Editing a minibinder against the putative regulatory protein C4581_01510

The target is the bacterial putative regulatory protein C4581_01510.

Target sequence: MKKSGHGVILINVGFGNVVSASRVIAVVAPGSSPMKRLRDEASERGKLIDATQGRKTRAIIVTDSDHVILSALQVETITQRFSAE

Starting binder sequence: SLIEDALDRVERIFKGDEEILSVLRKAREIYEKERRAGDFKSYDPEKDQYVIEVDDEKFGRFRVIFMPKGEYSAAIFIIRQ

All structures here are predicted, and every verdict on binding is computed from them rather than measured.

1. What does F14->L do in the binder's first helix? It gives a much poorer predicted binder, with no reliable placement on the target. In the starting design, F14 rests against a hydrophobic patch made of target V28, M35, L38 and V62. Leucine is also hydrophobic, but probably cannot fill the space as the ring does. The starting design remains the template, the best design so far, on which the next edits are made.

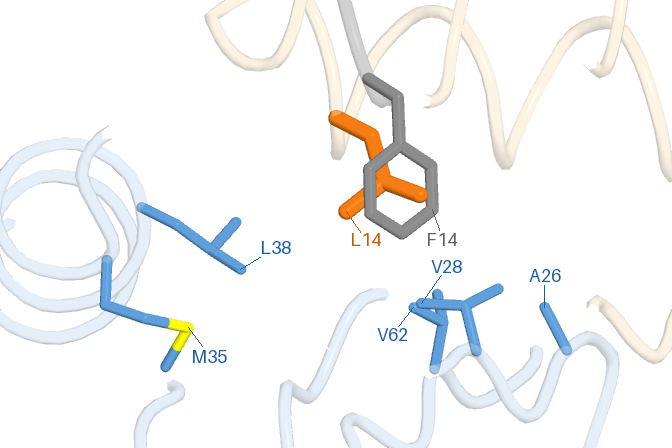
F14->L beside target A26, V28, M35, L38 and V62, with the old side chain gray, the new one orange and target residues blue. Only one of the repeated predictions is pictured each time, with dashes for its possible hydrogen bonds; the text counts only contacts that most of the models share.

2. How do M67->E, I76->W and I78->Y fare in the binder's second and third strands? The modelled interaction gets far weaker, and no convincing complex emerges. In the template, M67 touches target F82, while I76 and I78 form backbone hydrogen bonds with target I25, V27 and A29. A charge beside F82 or two large rings along the paired strand could each be disruptive, but this step cannot separate them.

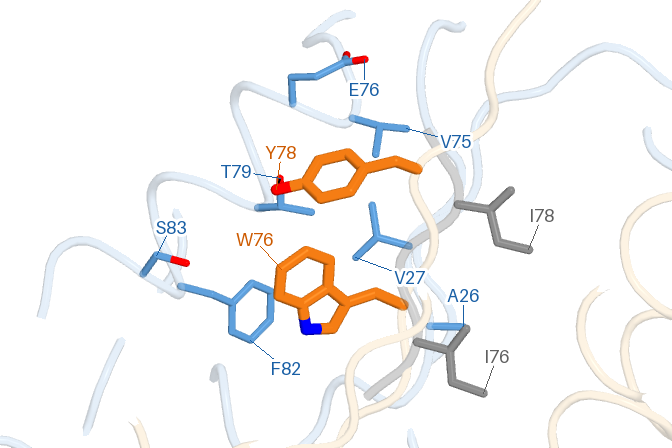
I76->W and I78->Y, with target A26, V27, V75, E76, T79, F82 and S83.

3. What follows from I79->Y, further along the binder's third strand? The design is a much better predicted binder and becomes the template. Tyrosine meets the same target helix residues as isoleucine, V75 and E76. Its ring and polar tip may suit this partly hydrophobic, partly charged surface. The gain comes even though binder R9 loses its salt bridge with target D66, and binder R80 its hydrogen bond to target P30.

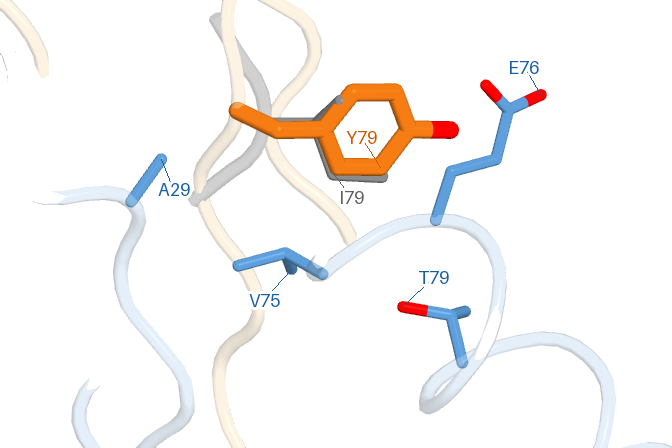
I79->Y, with target A29, V75, E76 and T79.

4. What happens with I76->V, F77->W and I78->V, all in that strand? Together they are expected to hurt badly. Both valines keep the backbone pairing. The larger ring at 77 exchanges target V75 for target I78, while binder F14 loses target M35 and V62. The binder may sit differently, though no single edit can be blamed yet.

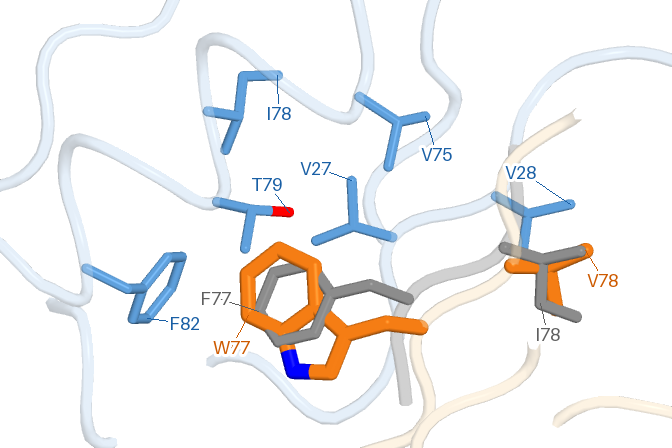
F77->W and I78->V, with target V27, V28, V75, I78, T79 and F82.

5. How does the binder respond to F14->K, E19->K and K69->F? It becomes a far poorer predicted binder whose position on the target is uncertain. Lysine replaces the ring facing the hydrophobic patch, and phenylalanine cannot make K69's side-chain hydrogen bonds to the backbone of target S22 and V24. Either could be costly, whereas E19 only grazes target G31 and S32 in the template.

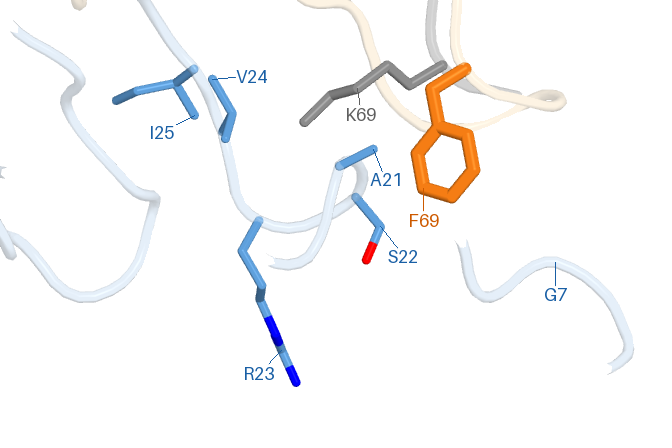
K69->F laid onto the template's pose, with target G7, A21, S22, R23, V24 and I25.

6. What does I76->L do on its own? The modelled interaction gets weaker. Leucine keeps the backbone bonds to target I25 and V27 and adds contact with target A26. However, binder V10 loses A26, and binder I13 and F14 lose target I25 and M35, respectively. Branching further from the backbone, leucine may compete for room with the first helix.

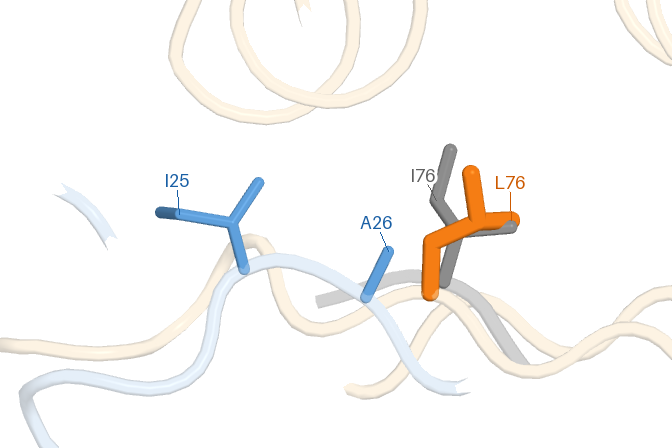
I76->L, with target I25 and A26.

7. What comes of combining M67->W, K69->R and F77->R in the binder's strands? The result is a much poorer predicted binder. W67 still touches target F82, and R69 bonds to the backbone of target A21 and V24 instead of S22 and V24. R77 gains a hydrogen bond to target T79 but gives up target V27 and F82. That lost hydrophobic contact is one plausible cause.

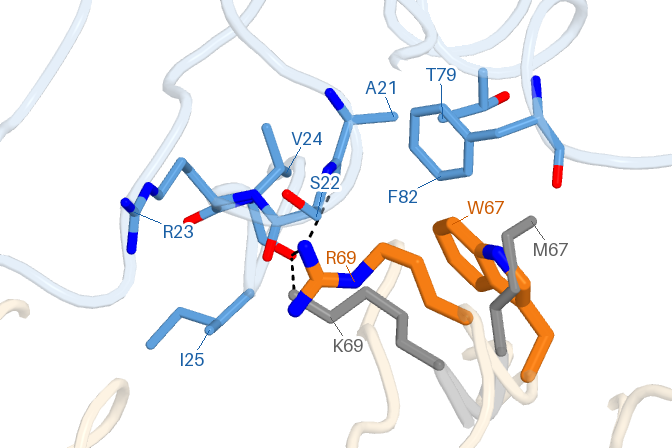
K69->R and M67->W, with target A21, S22, R23, V24, I25, T79 and F82.

8. How does Y79->T compare with the template? This edit is expected to hurt. The small threonine reaches target V75 but no longer E76, so it probably covers less of the helix than tyrosine does. Binder R80 recovers its hydrogen bond to the backbone of target P30 without making up the difference.

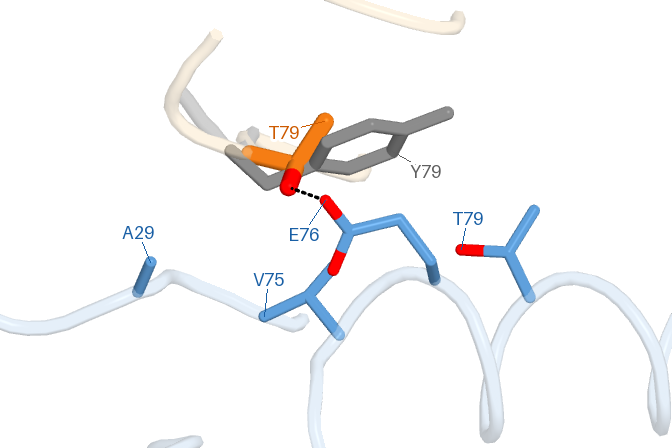
Y79->T, with target A29, V75, E76 and T79.

9. What happens when I76->W is tried alone? The modelled interaction gets much weaker. Like leucine, tryptophan preserves the strand pairing and reaches target A26, while binder I13 loses target I25 and binder F14 loses target M35. Binder K69 also loses its bond to target S22. Bulk at 76 seems to disturb the contacts around it.

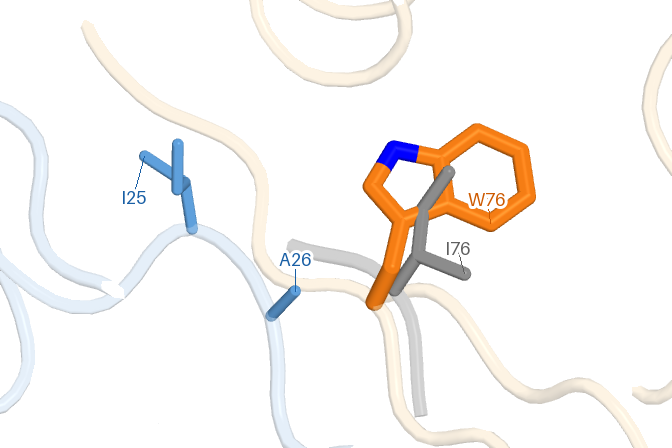
I76->W, with target I25 and A26.

10. Where do R9->K, E19->D and F77->Y lead? They give a poorer predicted binder, despite new polar contacts. K9 forms a salt bridge with target D66, and D19 bonds to the backbone of target S32. Meanwhile Y77 loses target V75, and binder F14 loses target M35 and L38. The polar gains may be worth less than these hydrophobic losses.

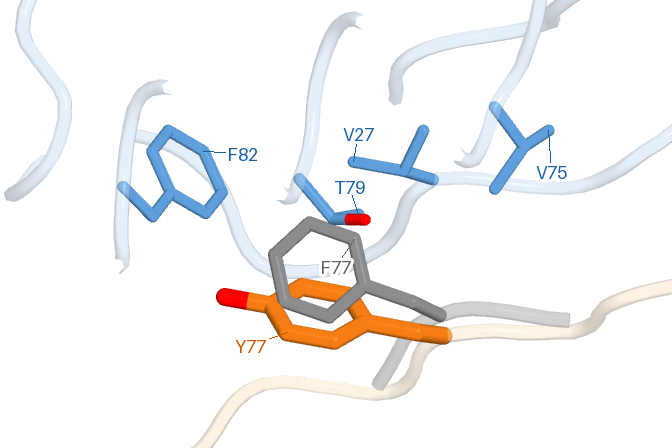
F77->Y, with target V27, V75, T79 and F82.

11. What is the effect of F77->W by itself? It is expected to hurt greatly. As in step 4, the ring keeps target V27, T79 and F82 and trades V75 for I78. Binder F14 loses target M35 and L38, suggesting that the extra bulk shifts the fit elsewhere. This edit alone could account for the outcome of step 4.

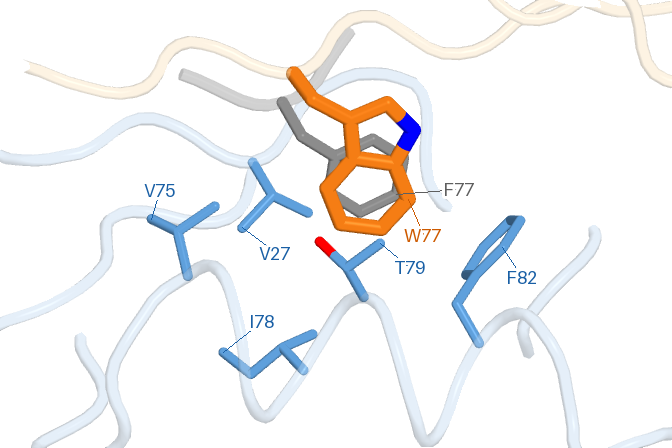
F77->W, with target V27, V75, I78, T79 and F82.

12. How do I13->V, F77->P and R80->H work out? The modelled interaction gets far weaker, leaving no dependable bound structure. Proline removes the ring that meets target V27, V75, T79 and F82, and may distort the pairing strand. Valine shortens a side chain that touches target I25 and V62, while R80 has no lasting contact to lose. Proline is the likeliest culprit, but is not tested alone.

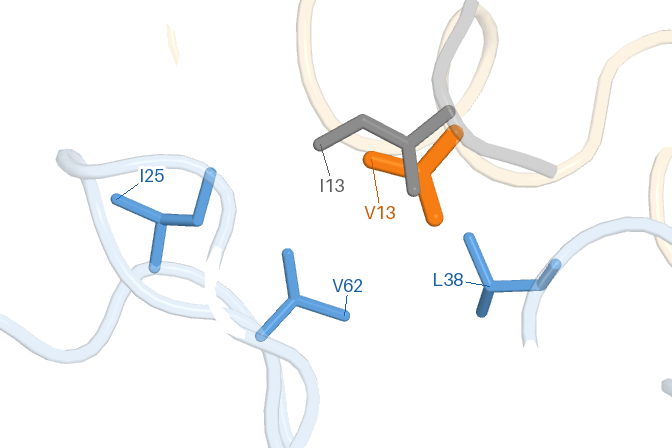
I13->V laid onto the template's pose, with target I25, L38 and V62.

13. What about R9->K, F77->I and I78->V? This variant is a poorer predicted binder. K9 keeps target I25 but loses D64, and V78 retains both the backbone bonds and the contact with target V28. I77 holds only target T79, losing V27, V75 and F82. Hydrophobic character without the ring's reach appears insufficient here.

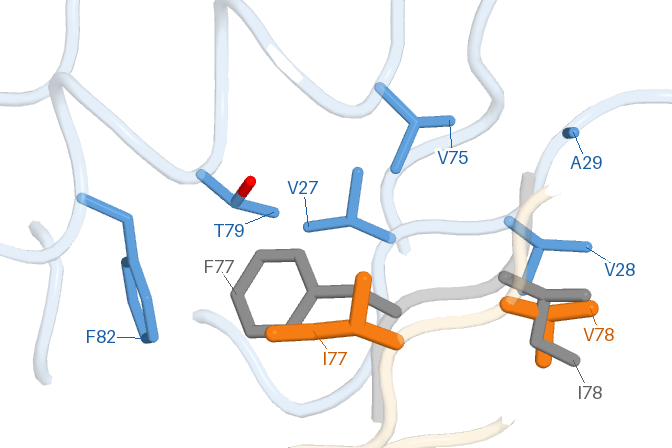
I78->V and F77->I, with target V27, V28, A29, V75, T79 and F82.

14. What does Y79->K do next to target E76? The modelled interaction gets much weaker. Despite their opposite charges, lysine forms no salt bridge with E76, and lies against target V75 and T79 instead. Binder Q49 also loses its hydrogen bond to target S83. A flexible charged chain seems a poor substitute for the ring.

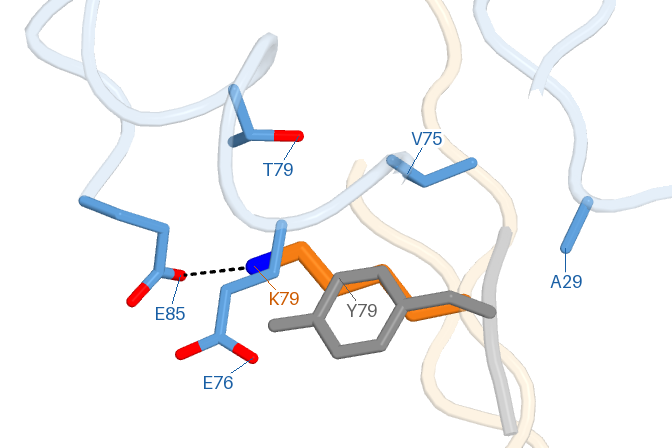
Y79->K, with target A29, V75, E76, T79 and E85.

15. How do R9->K, I13->R and E19->I play out in the binder's helices? As a group they are expected to hurt. R13 keeps target V62 and gains a salt bridge and a hydrogen bond with target D66, but loses I25. Neither K9 nor I19 holds a consistent contact. Once again, an added charge pair does not bring a better prediction.

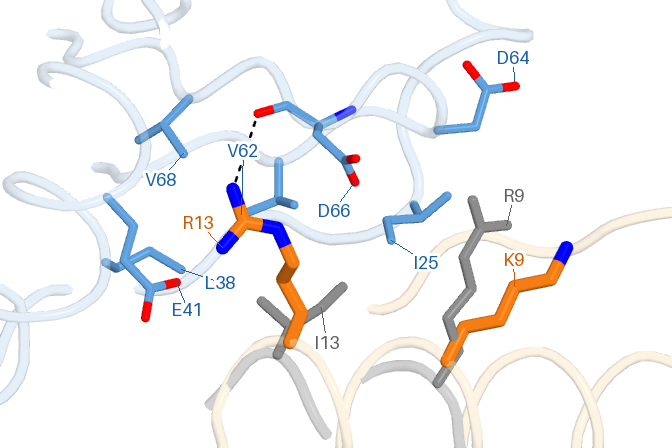
I13->R and R9->K, with target I25, L38, E41, V62, D64, D66 and V68.

16. What results from L2->M, A74->L and I76->V? The modelled interaction gets stronger, and all three edits join Y79 in the template. M2 makes no regular target contact, L74 only brushes target I25, and V76 preserves the backbone pairing. Binder K69 and A75 now rest against target V24, and binder M67 reaches target T79, although some contacts go, including that of binder F14 with target V62. A compact valine may let the strand settle where leucine and tryptophan crowd it, but the credit belongs to the group.

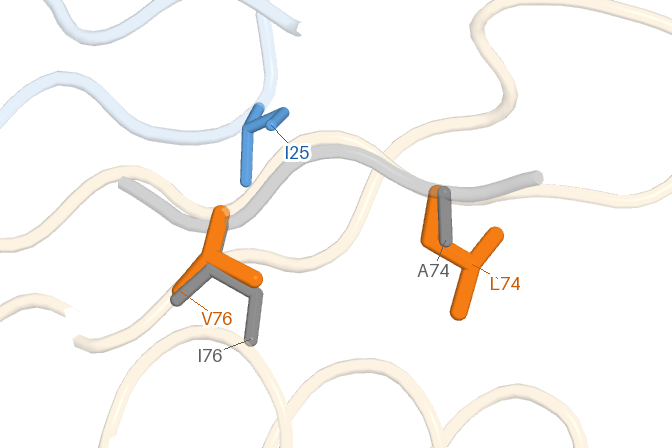
I76->V and A74->L, with target I25.

17. What do D17->Q, I65->R and A75->G do to this template? They make it a much poorer predicted binder. Q17 gains firmer contact with target M35, and R65, like the isoleucine before it, only skims target T79. Glycine gives up most of alanine's contact with target V24 and may loosen the third strand. Binder I20 also loses target V28, and binder Q49 its bond to target S83.

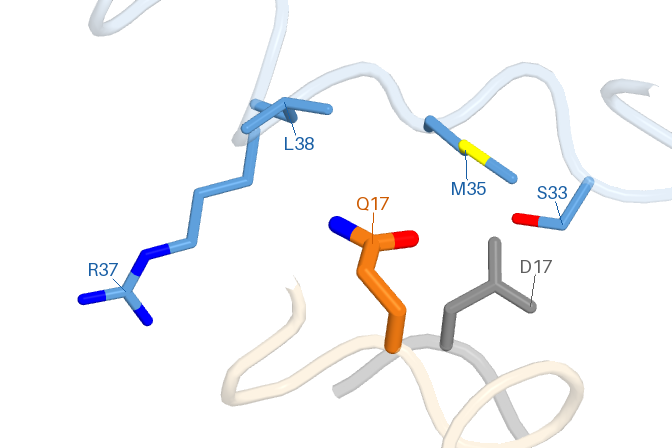
D17->Q, with target S33, M35, R37 and L38.

18. How do R28->K, P68->R and Y79->I turn out? They are expected to hurt substantially. K28 stays off the target, R68 hardly reaches target F82, and I79 still meets target V75 and E76, so the contacts do not explain the drop. It does agree with step 3, where tyrosine is strongly favored over isoleucine.

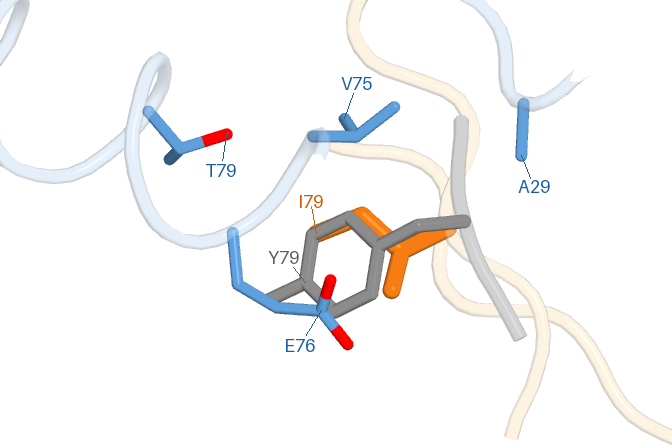
Y79->I, with target A29, V75, E76 and T79.

19. What happens with R9->K, M67->I and Y72->D? The design is a better predicted binder and becomes the template. K9 has only a faint contact with target I25, I67 keeps target F82 but loses T79, and loop position 72 has no stable contact before or after. Binder K69 also loses its hydrogen bond to target S22. These changes offer no clear reason for the gain.

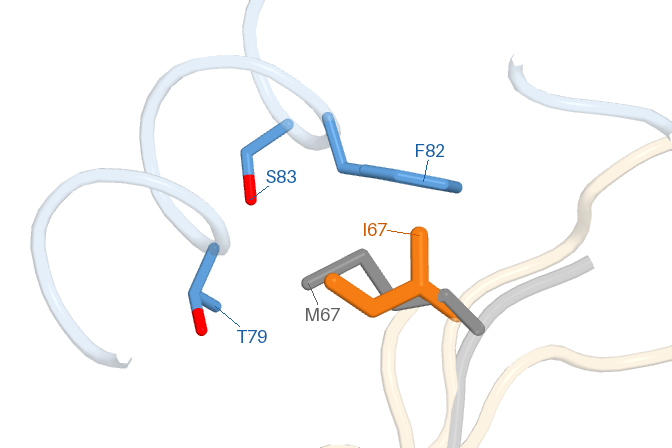
M67->I, with target T79, F82 and S83.

The design from step 19 is the best overall and a far better predicted binder than the start. It carries L2->M, R9->K, M67->I, Y72->D, A74->L, I76->V and I79->Y.

Final binder sequence: SMIEDALDKVERIFKGDEEILSVLRKAREIYEKERRAGDFKSYDPEKDQYVIEVDDEKFGRFRVIFIPKGEDSLAVFIYRQ

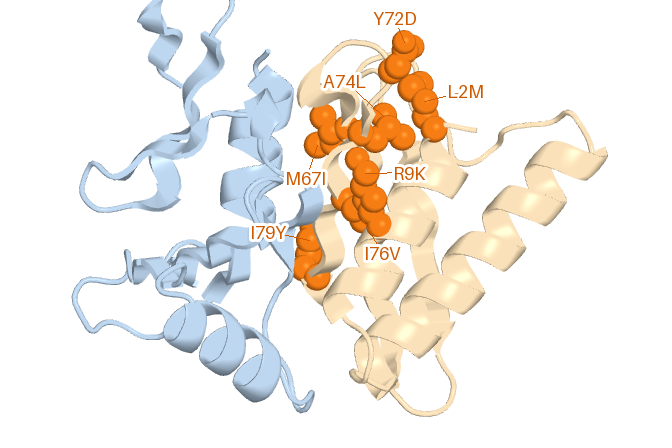
The final complex, with the target pale blue, the binder pale orange and side chains that differ from the start as orange spheres.

The predictions favor a binder that pairs its third strand with the target, through backbone bonds from positions 76 and 78 to target I25, V27 and A29. Position 76 does best with compact valine or isoleucine, and the best design keeps isoleucine at 78 against target V28. Phenylalanine is favored at 77, bridging target V27 and the helix from V75 to F82. Tyrosine at 79, against target V75 and E76, is the only gain traced to a single edit.

Beside this strand, the predictions favor hydrophobic binder residues V10, I13, I20 and especially the ring of F14, which together cover target I25, A26, V28, M35, L38 and V62. The best design also keeps binder K69 and A75 against target V24, a hydrophobic residue at 67 against target F82, and hydrogen bonds from binder E19 and Q49 to target S32 and S83.

In the binder, the predictions argue against replacing the rings at 14, 77 or 79, and against leucine or tryptophan at 76. Proline and glycine in the pairing strand also look unfavorable, though both appear only alongside other edits. A salt bridge to target D66 seems dispensable, and not worth gaining at the expense of hydrophobic fit.